Scientist: The starting design is a nanobody against a cell wall-binding repeat-containing protein from Citroniella saccharovorans, possibly a single domain of it.

Target: MAGEDRFETAVKIAKEKFAGRESIFLANGHVFADALVISPVAGLLDMPILLTNADTAPKSLTEYIEEENIKAITAVGGQRMVSDKVLEELTK

Starting nanobody: QVQLVESGGGLVQAGASLRLSCAASGSIYDGKFSRMGWYRQAPGKQRELVAAIRLRSDGTNYADSVKGRFTISRDRAKNMVYLQMNSLKPEDTAVYYCNFREILGRTLEFSWGQGTQVTVSS

Here is the predicted structure of the unmutated complex.
């Protein structure tokens, strides 16, 4: 799976394999990314897993959320993994 | 989920004013991240934020294209959010959507209204 960074790679996978889903998981891209690159877990949950920095949402993520009309975003892990600032930014 | 109903759209001439209303039903909680706002989508374009208000602080945010012309406000007693739209331009023509956002635990949820059409003719 090719992309210029892991955040864009997660978006590409979500668009290719989970078109039309309205709910996503959001995970820390620096801790969780090694498990996600080829993740059978996303298939079992039938929800795409997108990646973020702990305190800032990457642009590719915010564009994906608007483009796919996402209605629910569930953060994986605690505040150190995905802070409330990221969730707040995603409400803009 | 909160249900949202927009009203106040219509056809007006450039330079006119309109006030959009959004009635919220269900329990509204003024949480730290609770936010209501207005988005718009013109034909062939992506939906864009127009104005938002944080429910706890009444802090507001506006798109650059509407600053000084549009004002978002809230009536807490009536569970209403308003968008006062002054000095309307043809480029303001769009379907306007009310939105409510809240964080419940570690989940961010979005609620959307059905939209109201605003058409500004020259």
């Amino acid at each position: 799976m090719a992309g210029e960074d892991r955040f864009e790679t997660a978006v590409k996978i979500a668009k290719e394999k989970f078109a039309g889903r309205e709910s996503i998981f959001l995970a820390n891209g620096h801790v969780f990314a090694d498990a996600l690159v080829i993740s059978p877990v996303a298939g079992l949950l039938d929800m795409p897993i997108l990646l973020t920095n702990a305190d800032t949402a990457p642009k590719s993520l915010t564009e994906y959320i608007e483009e796919e009309n996402i209605k629910a975003i569930t953060a994986v892990g605690g505040q150190r993994m995905v802070s409330d600032k990221v969730l707040e930014e995603l409400t803009k | 989920q909160v249900q949202l109903v927009e009203s106040g759209g219509g056809l007006v001439q450039a330079g006119a004013s309109l006030r959009l209303s959004c009635a919220a039903s269900g329990s509204i909680y003024d949480g730290k991240f609770s936010r209501m706002g207005w988005y718009r989508q013109a034909p062939g374009k992506q939906r864009e934020l127009v104005a938002a208000i944080r429910l706890r602080s009444d802090g507001t945010n506006y798109a650059d294209s509407v600053k000084g012309r549009f004002t978002i406000s809230r009536d807490r007693a009536k569970n209403m959010v308003y968008l006062q739209m002054n000095s309307l331009k043809p480029e303001d023509t769009a379907v306007y959507y009310c939105n409510f956002r809240e964080i419940l635990g570690r989940t961010l949820e979005f609620s959307w209204g059905q939209g109201t059409q605003v058409t500004v003719s020259s």

How does it sit?

Colleague: All structures and outcomes here are predicted by computation, and none is measured. Numbering runs sequentially along each chain, without an antibody scheme. The binder's CDR3 lies along an exposed target strand, with Arg106, Leu108 and Phe110 pairing backbone to backbone with the target's Ala75, Ile73 and Lys71. The binder's Phe33, Tyr39, Arg101 and Ile103 meet the neighboring helix, which runs from Asp84 to Thr91.

Scientist: Taking that as the parent sequence, what does R54G/I103L/R106N do? Arg54 in CDR2 has no lasting contact, and Ile103 rests on the target's Leu87. Arg106 lies against Ala75, forms a salt bridge with Asp84 and hydrogen-bonds to the target backbone at Gly77, Gly78 and Val82.

Colleague: The trial is predicted to impair binding, and no reliable pose emerges. Asparagine lacks arginine's reach and charge, so losing the network around Arg106 is a plausible cause, though the three substitutions cannot be separated.

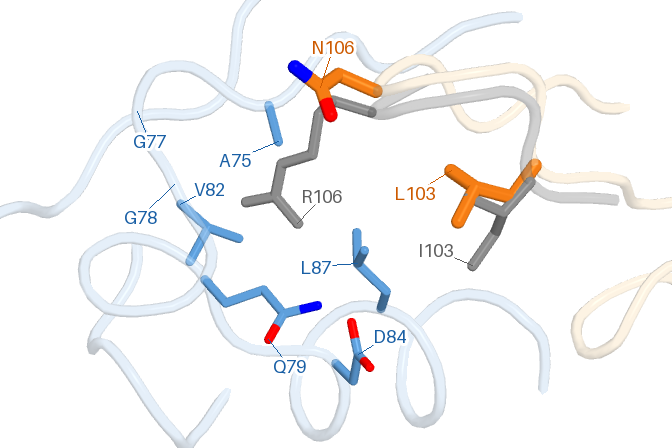
R106N and I103L near the target's Ala75, Asp84 and Leu87, with old side chains gray, new ones orange and target residues blue. In every panel, a dashed line is a polar contact in that particular model; the text counts only contacts that most of the models share.

Scientist: What about T107V? The binder's Thr107 hydrogen-bonds to Thr74 on the target strand.

Colleague: It is disfavored by the calculation, which cannot place the binder with confidence. Valine has nearly the same shape but no hydroxyl, suggesting that the hydrogen bond matters.

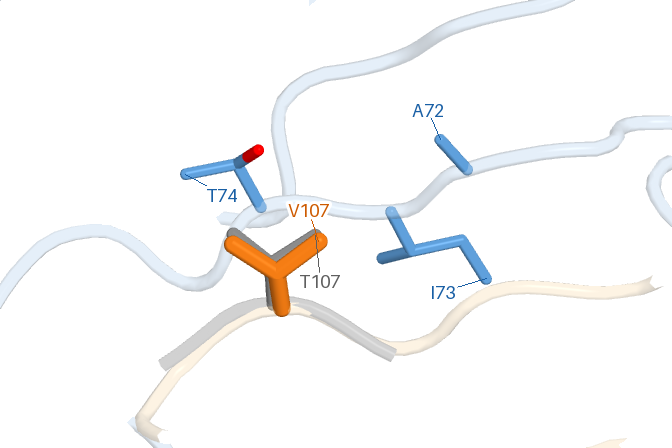
T107V beside the target's Ala72, Ile73 and Thr74.

Scientist: And R54H by itself, where the arginine has no regular partner on the target?

Colleague: That is predicted to be tolerated, with no gain. His54 finds no partner either, and the binder's Arg101 drops its hydrogen bond to the target's Lys92 backbone at no evident cost. The parent sequence stays.

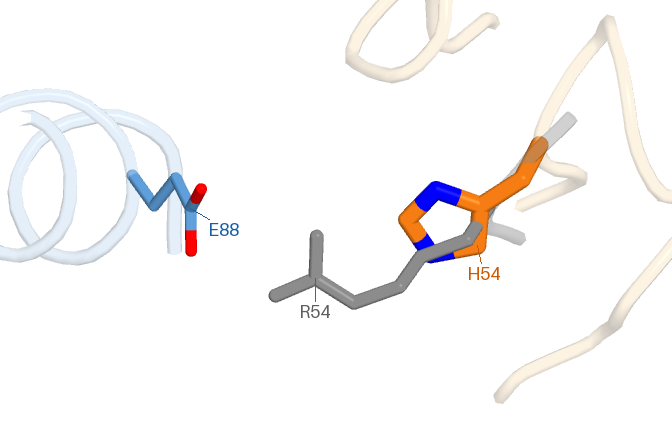
R54H with the target's Glu88.

Scientist: How does R54K fare at the same position?

Colleague: The modelled interaction is about as strong as before. Lys54 also forms no persistent contact, while the binder's Phe110 picks up the target's Ile65. Position 54 seems to contribute little in this pose, and arginine remains.

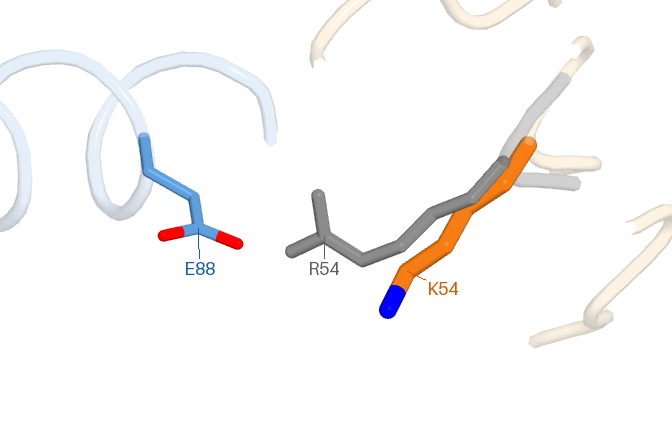
R54K with the target's Glu88.

Scientist: Back in CDR3, Glu109 only grazes the target's Lys71 and Ala72. What happens with E109D?

Colleague: It is expected to reduce affinity, and the pose becomes uncertain. Such light contacts don't explain that. Aspartate keeps the charge but is generally less suited to an extended strand, which might unsettle the backbone pairing on either side.

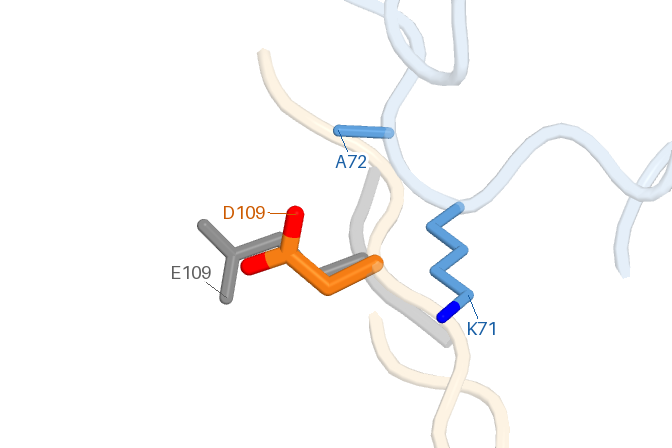
E109D next to the target's Lys71 and Ala72.

Scientist: In CDR1, Phe33 leans on Asp84 and Glu88 of the target helix. What does F33M do?

Colleague: The calculation has no real preference. Met33 keeps the contact with Glu88 and gives up Asp84, so a ring is apparently not required for this packing. The parent sequence keeps phenylalanine.

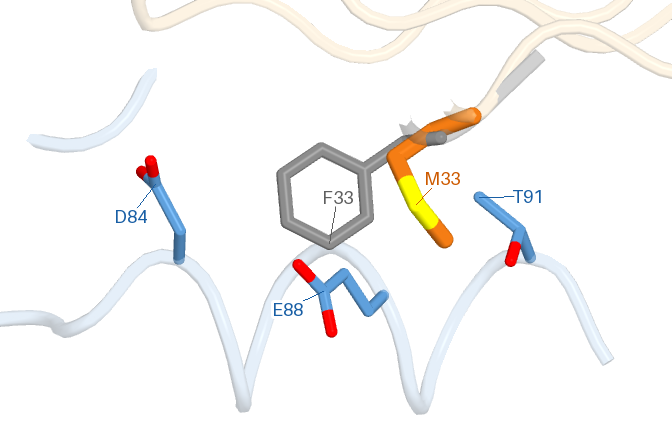
F33M near the target's Asp84, Glu88 and Thr91.

Scientist: Consider L108P. The binder's Leu108 pairs with the backbone of Ile73, and its side chain nestles among the target's Ile73, Leu87, Leu90 and Thr91.

Colleague: That is predicted to be severely damaging, leaving no dependable pose. Proline has no backbone NH to donate and restricts the chain's shape, so it probably breaks the strand pairing. It would also reach less far into the hydrophobic groove between strand and helix.

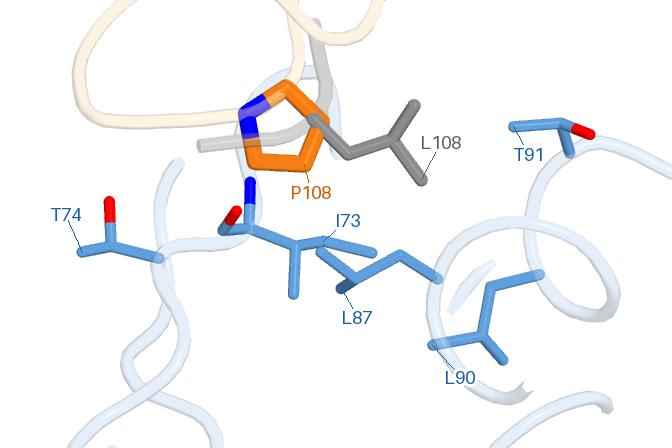
L108P laid onto the parent's pose, with the target's Ile73, Leu87, Leu90 and Thr91.

Scientist: What about L108I, in the same groove?

Colleague: Predicted binding is essentially unchanged. Ile108 keeps the backbone pairing and the same neighbors. The binder's Arg35 gains a hydrogen bond to the target's Lys92 backbone, and Arg101 trades the backbone of Thr91 for that of Leu90. An aliphatic side chain of this size seems to fit with either branching, and leucine stays.

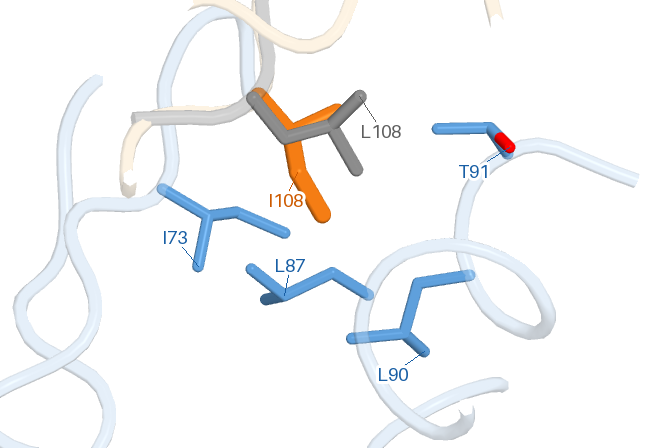
L108I among the target's Ile73, Leu87, Leu90 and Thr91.

Scientist: Further along CDR3, Phe110 pairs with the target's Lys71 backbone and lies against Lys71 and Ile73. How does F110I fare?

Colleague: The modelled interaction gets much stronger, and this becomes the parent sequence. Ile110 keeps those same contacts, while the surroundings shift. The binder's Arg101 forms a salt bridge with the target's Glu66 and bonds to the backbone of Leu90 in place of Thr91 and Lys92. Arg35 reaches the Lys92 backbone, and Arg106 stops packing against Ala75.

Similar backbone bonds appear with L108I without benefit, so the salt bridge is the more telling difference. A compact, beta-branched side chain may suit the strand and let the binder settle nearer Glu66.

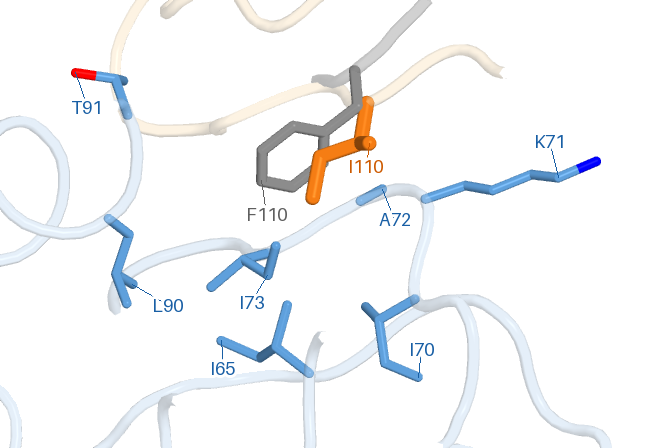
F110I with the target's Ile65, Ile70, Lys71 and Ile73.

Scientist: From that parent sequence, what does I110M do to the isoleucine resting on Lys71 and Ile73?

Colleague: It is predicted to impair binding. Met110 keeps the isoleucine's contacts and adds the target's Ile65 and Ile70, while the binder's Trp112 meets Glu66. Touching more need not mean fitting better: flexible, unbranched methionine may hold the strand less firmly.

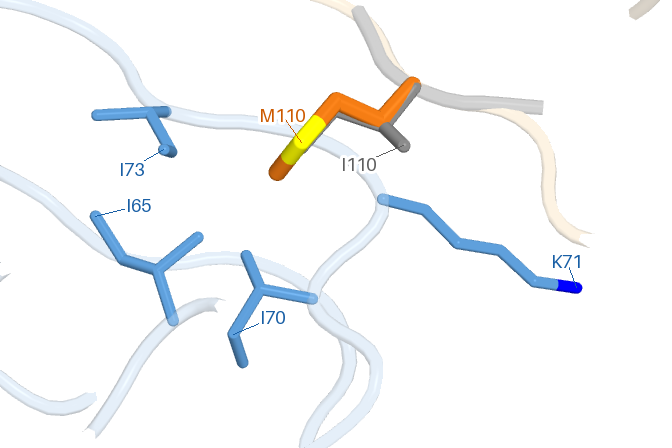
I110M beside the target's Ile65, Ile70, Lys71 and Ile73.

Scientist: And I110T, replacing the same isoleucine?

Colleague: The calculation strongly disfavors it. Thr110 holds on to Lys71 but loses Ile73. The binder's Arg35 lets go of the Thr91 and Lys92 backbone, although Arg101 regains its bond to Thr91 and Arg106 its packing on Ala75. Threonine is beta-branched too, but smaller and polar, so the position seems to want both branching and a nonpolar surface. Isoleucine stays.

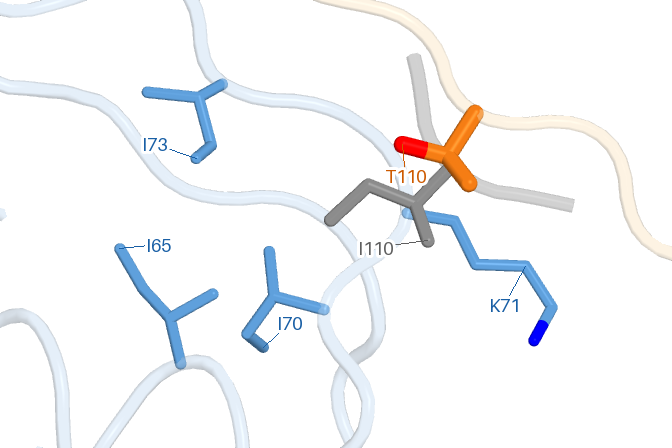
I110T beside the target's Ile65, Ile70, Lys71 and Ile73.

Scientist: What about Y29F/F33Y/S34N in CDR1? In this parent sequence Phe33 rests on the target's Glu88, while Tyr29 and Ser34 have no lasting contacts.

Colleague: The trial is expected to enhance affinity greatly, and all three substitutions enter the parent sequence. Tyr33 keeps the packing and adds a hydrogen bond to Glu88, which neither phenylalanine nor methionine supplies. That is an appealing explanation, but no variant isolates it. Phe29 and Asn34 make no regular contact, yet they could help shape the loop.

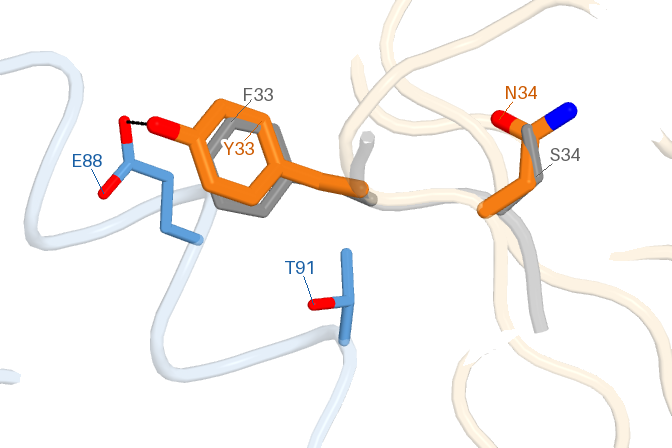
F33Y and S34N near the target's Glu88 and Thr91.

Scientist: The binder's Asp30, also in CDR1, has no partner on the target. What does D30G change?

Colleague: It is predicted to be neutral and is not carried forward. Gly30 stays clear of the interface too, so neither the charge nor the side chain appears important.

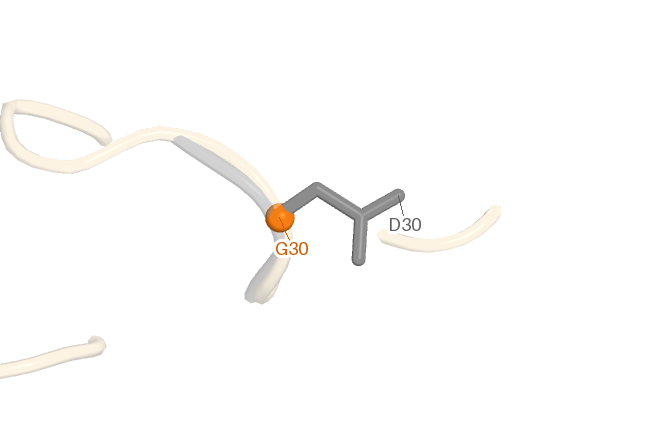
D30G, with no target residue close enough to be drawn.

Scientist: How about D58G in CDR2, where the aspartate likewise has no stable hold on the target?

Colleague: Expected affinity stays about level. Gly58 gains no contact, and the loop seems to accept the added flexibility. The parent sequence is unchanged.

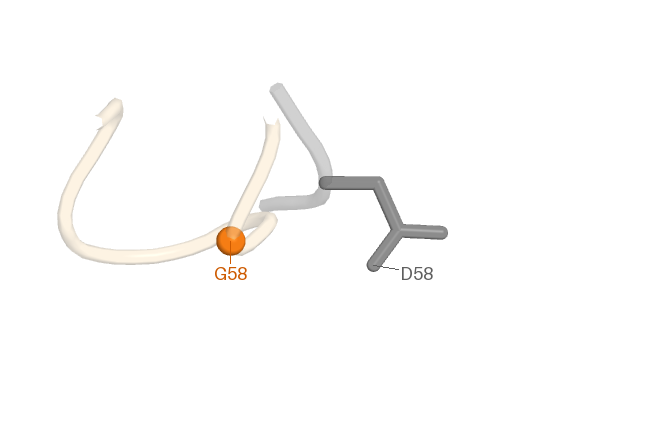
D58G, with the old binder laid onto the new pose and no target residue near enough to show.

Scientist: What happens with D30G/M36I/L104I? Asp30 and Met36 are in CDR1 and Leu104 is in CDR3, and none consistently touches the target.

Colleague: The modelled interaction gets weaker, so the set is dropped. The new residues make no lasting contacts either, but the binder's Arg54 loses a hydrogen bond to the target's Thr91 that it has in this parent sequence. Since D30G alone is tolerated, suspicion falls on M36I, L104I or the combination, perhaps through altered loop shape.

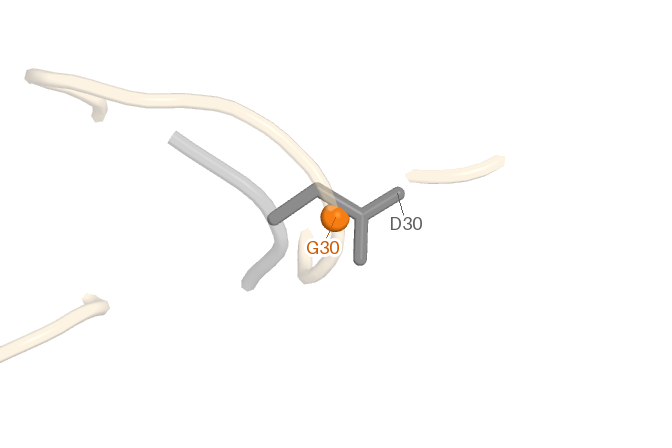
D30G, shown from the triple substitution, with no target residue within drawing range.

Scientist: And L108W? The binder's Leu108 now packs against the target's Ile73 and Leu90, and still pairs with the Ile73 backbone.

Colleague: It is predicted to be highly damaging. Trp108 retains the backbone pairing, but its ring leaves Ile73 and Leu90 for Asp84, Leu87, Glu88 and Thr91. Arg106 regains its packing on Ala75, yet the binder loses the Tyr33 bond to Glu88, the Arg47 bond to Asn69 and the Arg101 salt bridge to Glu66. The ring is probably too large for the groove and displaces the binder.

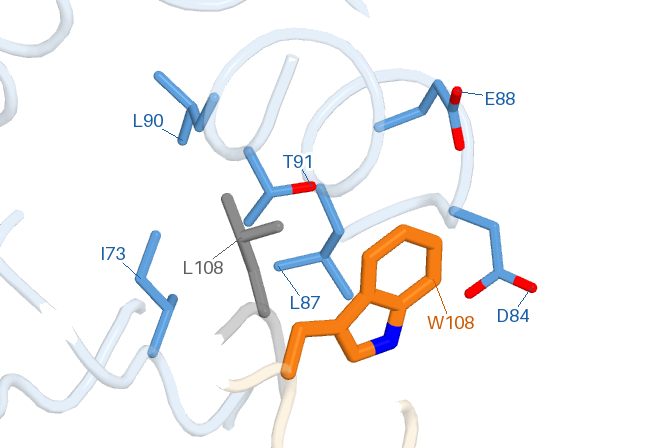
L108W with the target's Ile73, Asp84, Leu87, Glu88, Leu90 and Thr91.

Scientist: Which design comes out best overall?

Colleague: The one carrying Y29F/F33Y/S34N/F110I. It is predicted to bind far better than the start, with a confidently modelled interface.

Its sequence: QVQLVESGGGLVQAGASLRLSCAASGSIFDGKYNRMGWYRQAPGKQRELVAAIRLRSDGTNYADSVKGRFTISRDRAKNMVYLQMNSLKPEDTAVYYCNFREILGRTLEISWGQGTQVTVSS

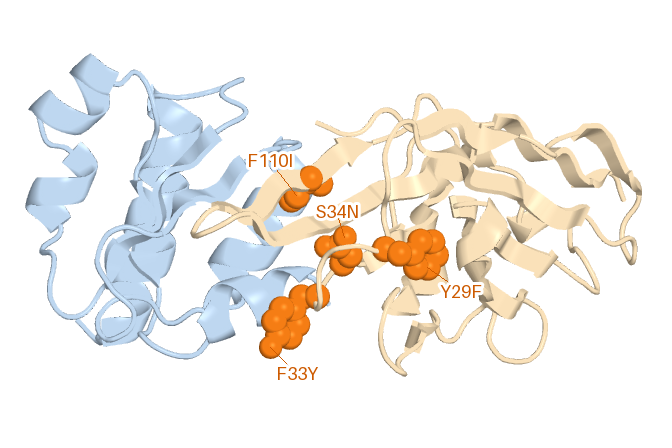
The whole final complex, with the target pale blue, the binder pale orange and the side chains that differ from the start as orange spheres.

Scientist: So what does this target want from a binder?

Colleague: The predictions favor a CDR3 that pairs along the target's Lys71, Ile73 and Ala75. On the binder, they favor a hydroxyl at 107 for Thr74, leucine or isoleucine at 108 for the groove, glutamate over aspartate at 109, and a compact, branched, nonpolar residue at 110.

Polar contacts surround that core. The binder's Arg106 and Arg101 pair with the target's Asp84 and Glu66, and framework residues Tyr39 and Arg47 bond to Glu66 and Asn69. Along the helix, the binder's Tyr33 bonds to Glu88, Arg35 and Arg54 to Thr91, and Ile103 supplies packing, though their individual contributions are uncertain.

The calculations argue against proline or tryptophan at 108, valine at 107, and phenylalanine, methionine or threonine at 110. Positions 30 and 58 each accept glycine, but the predictions urge caution with other loop substitutions, even where a residue has no direct contact with the target.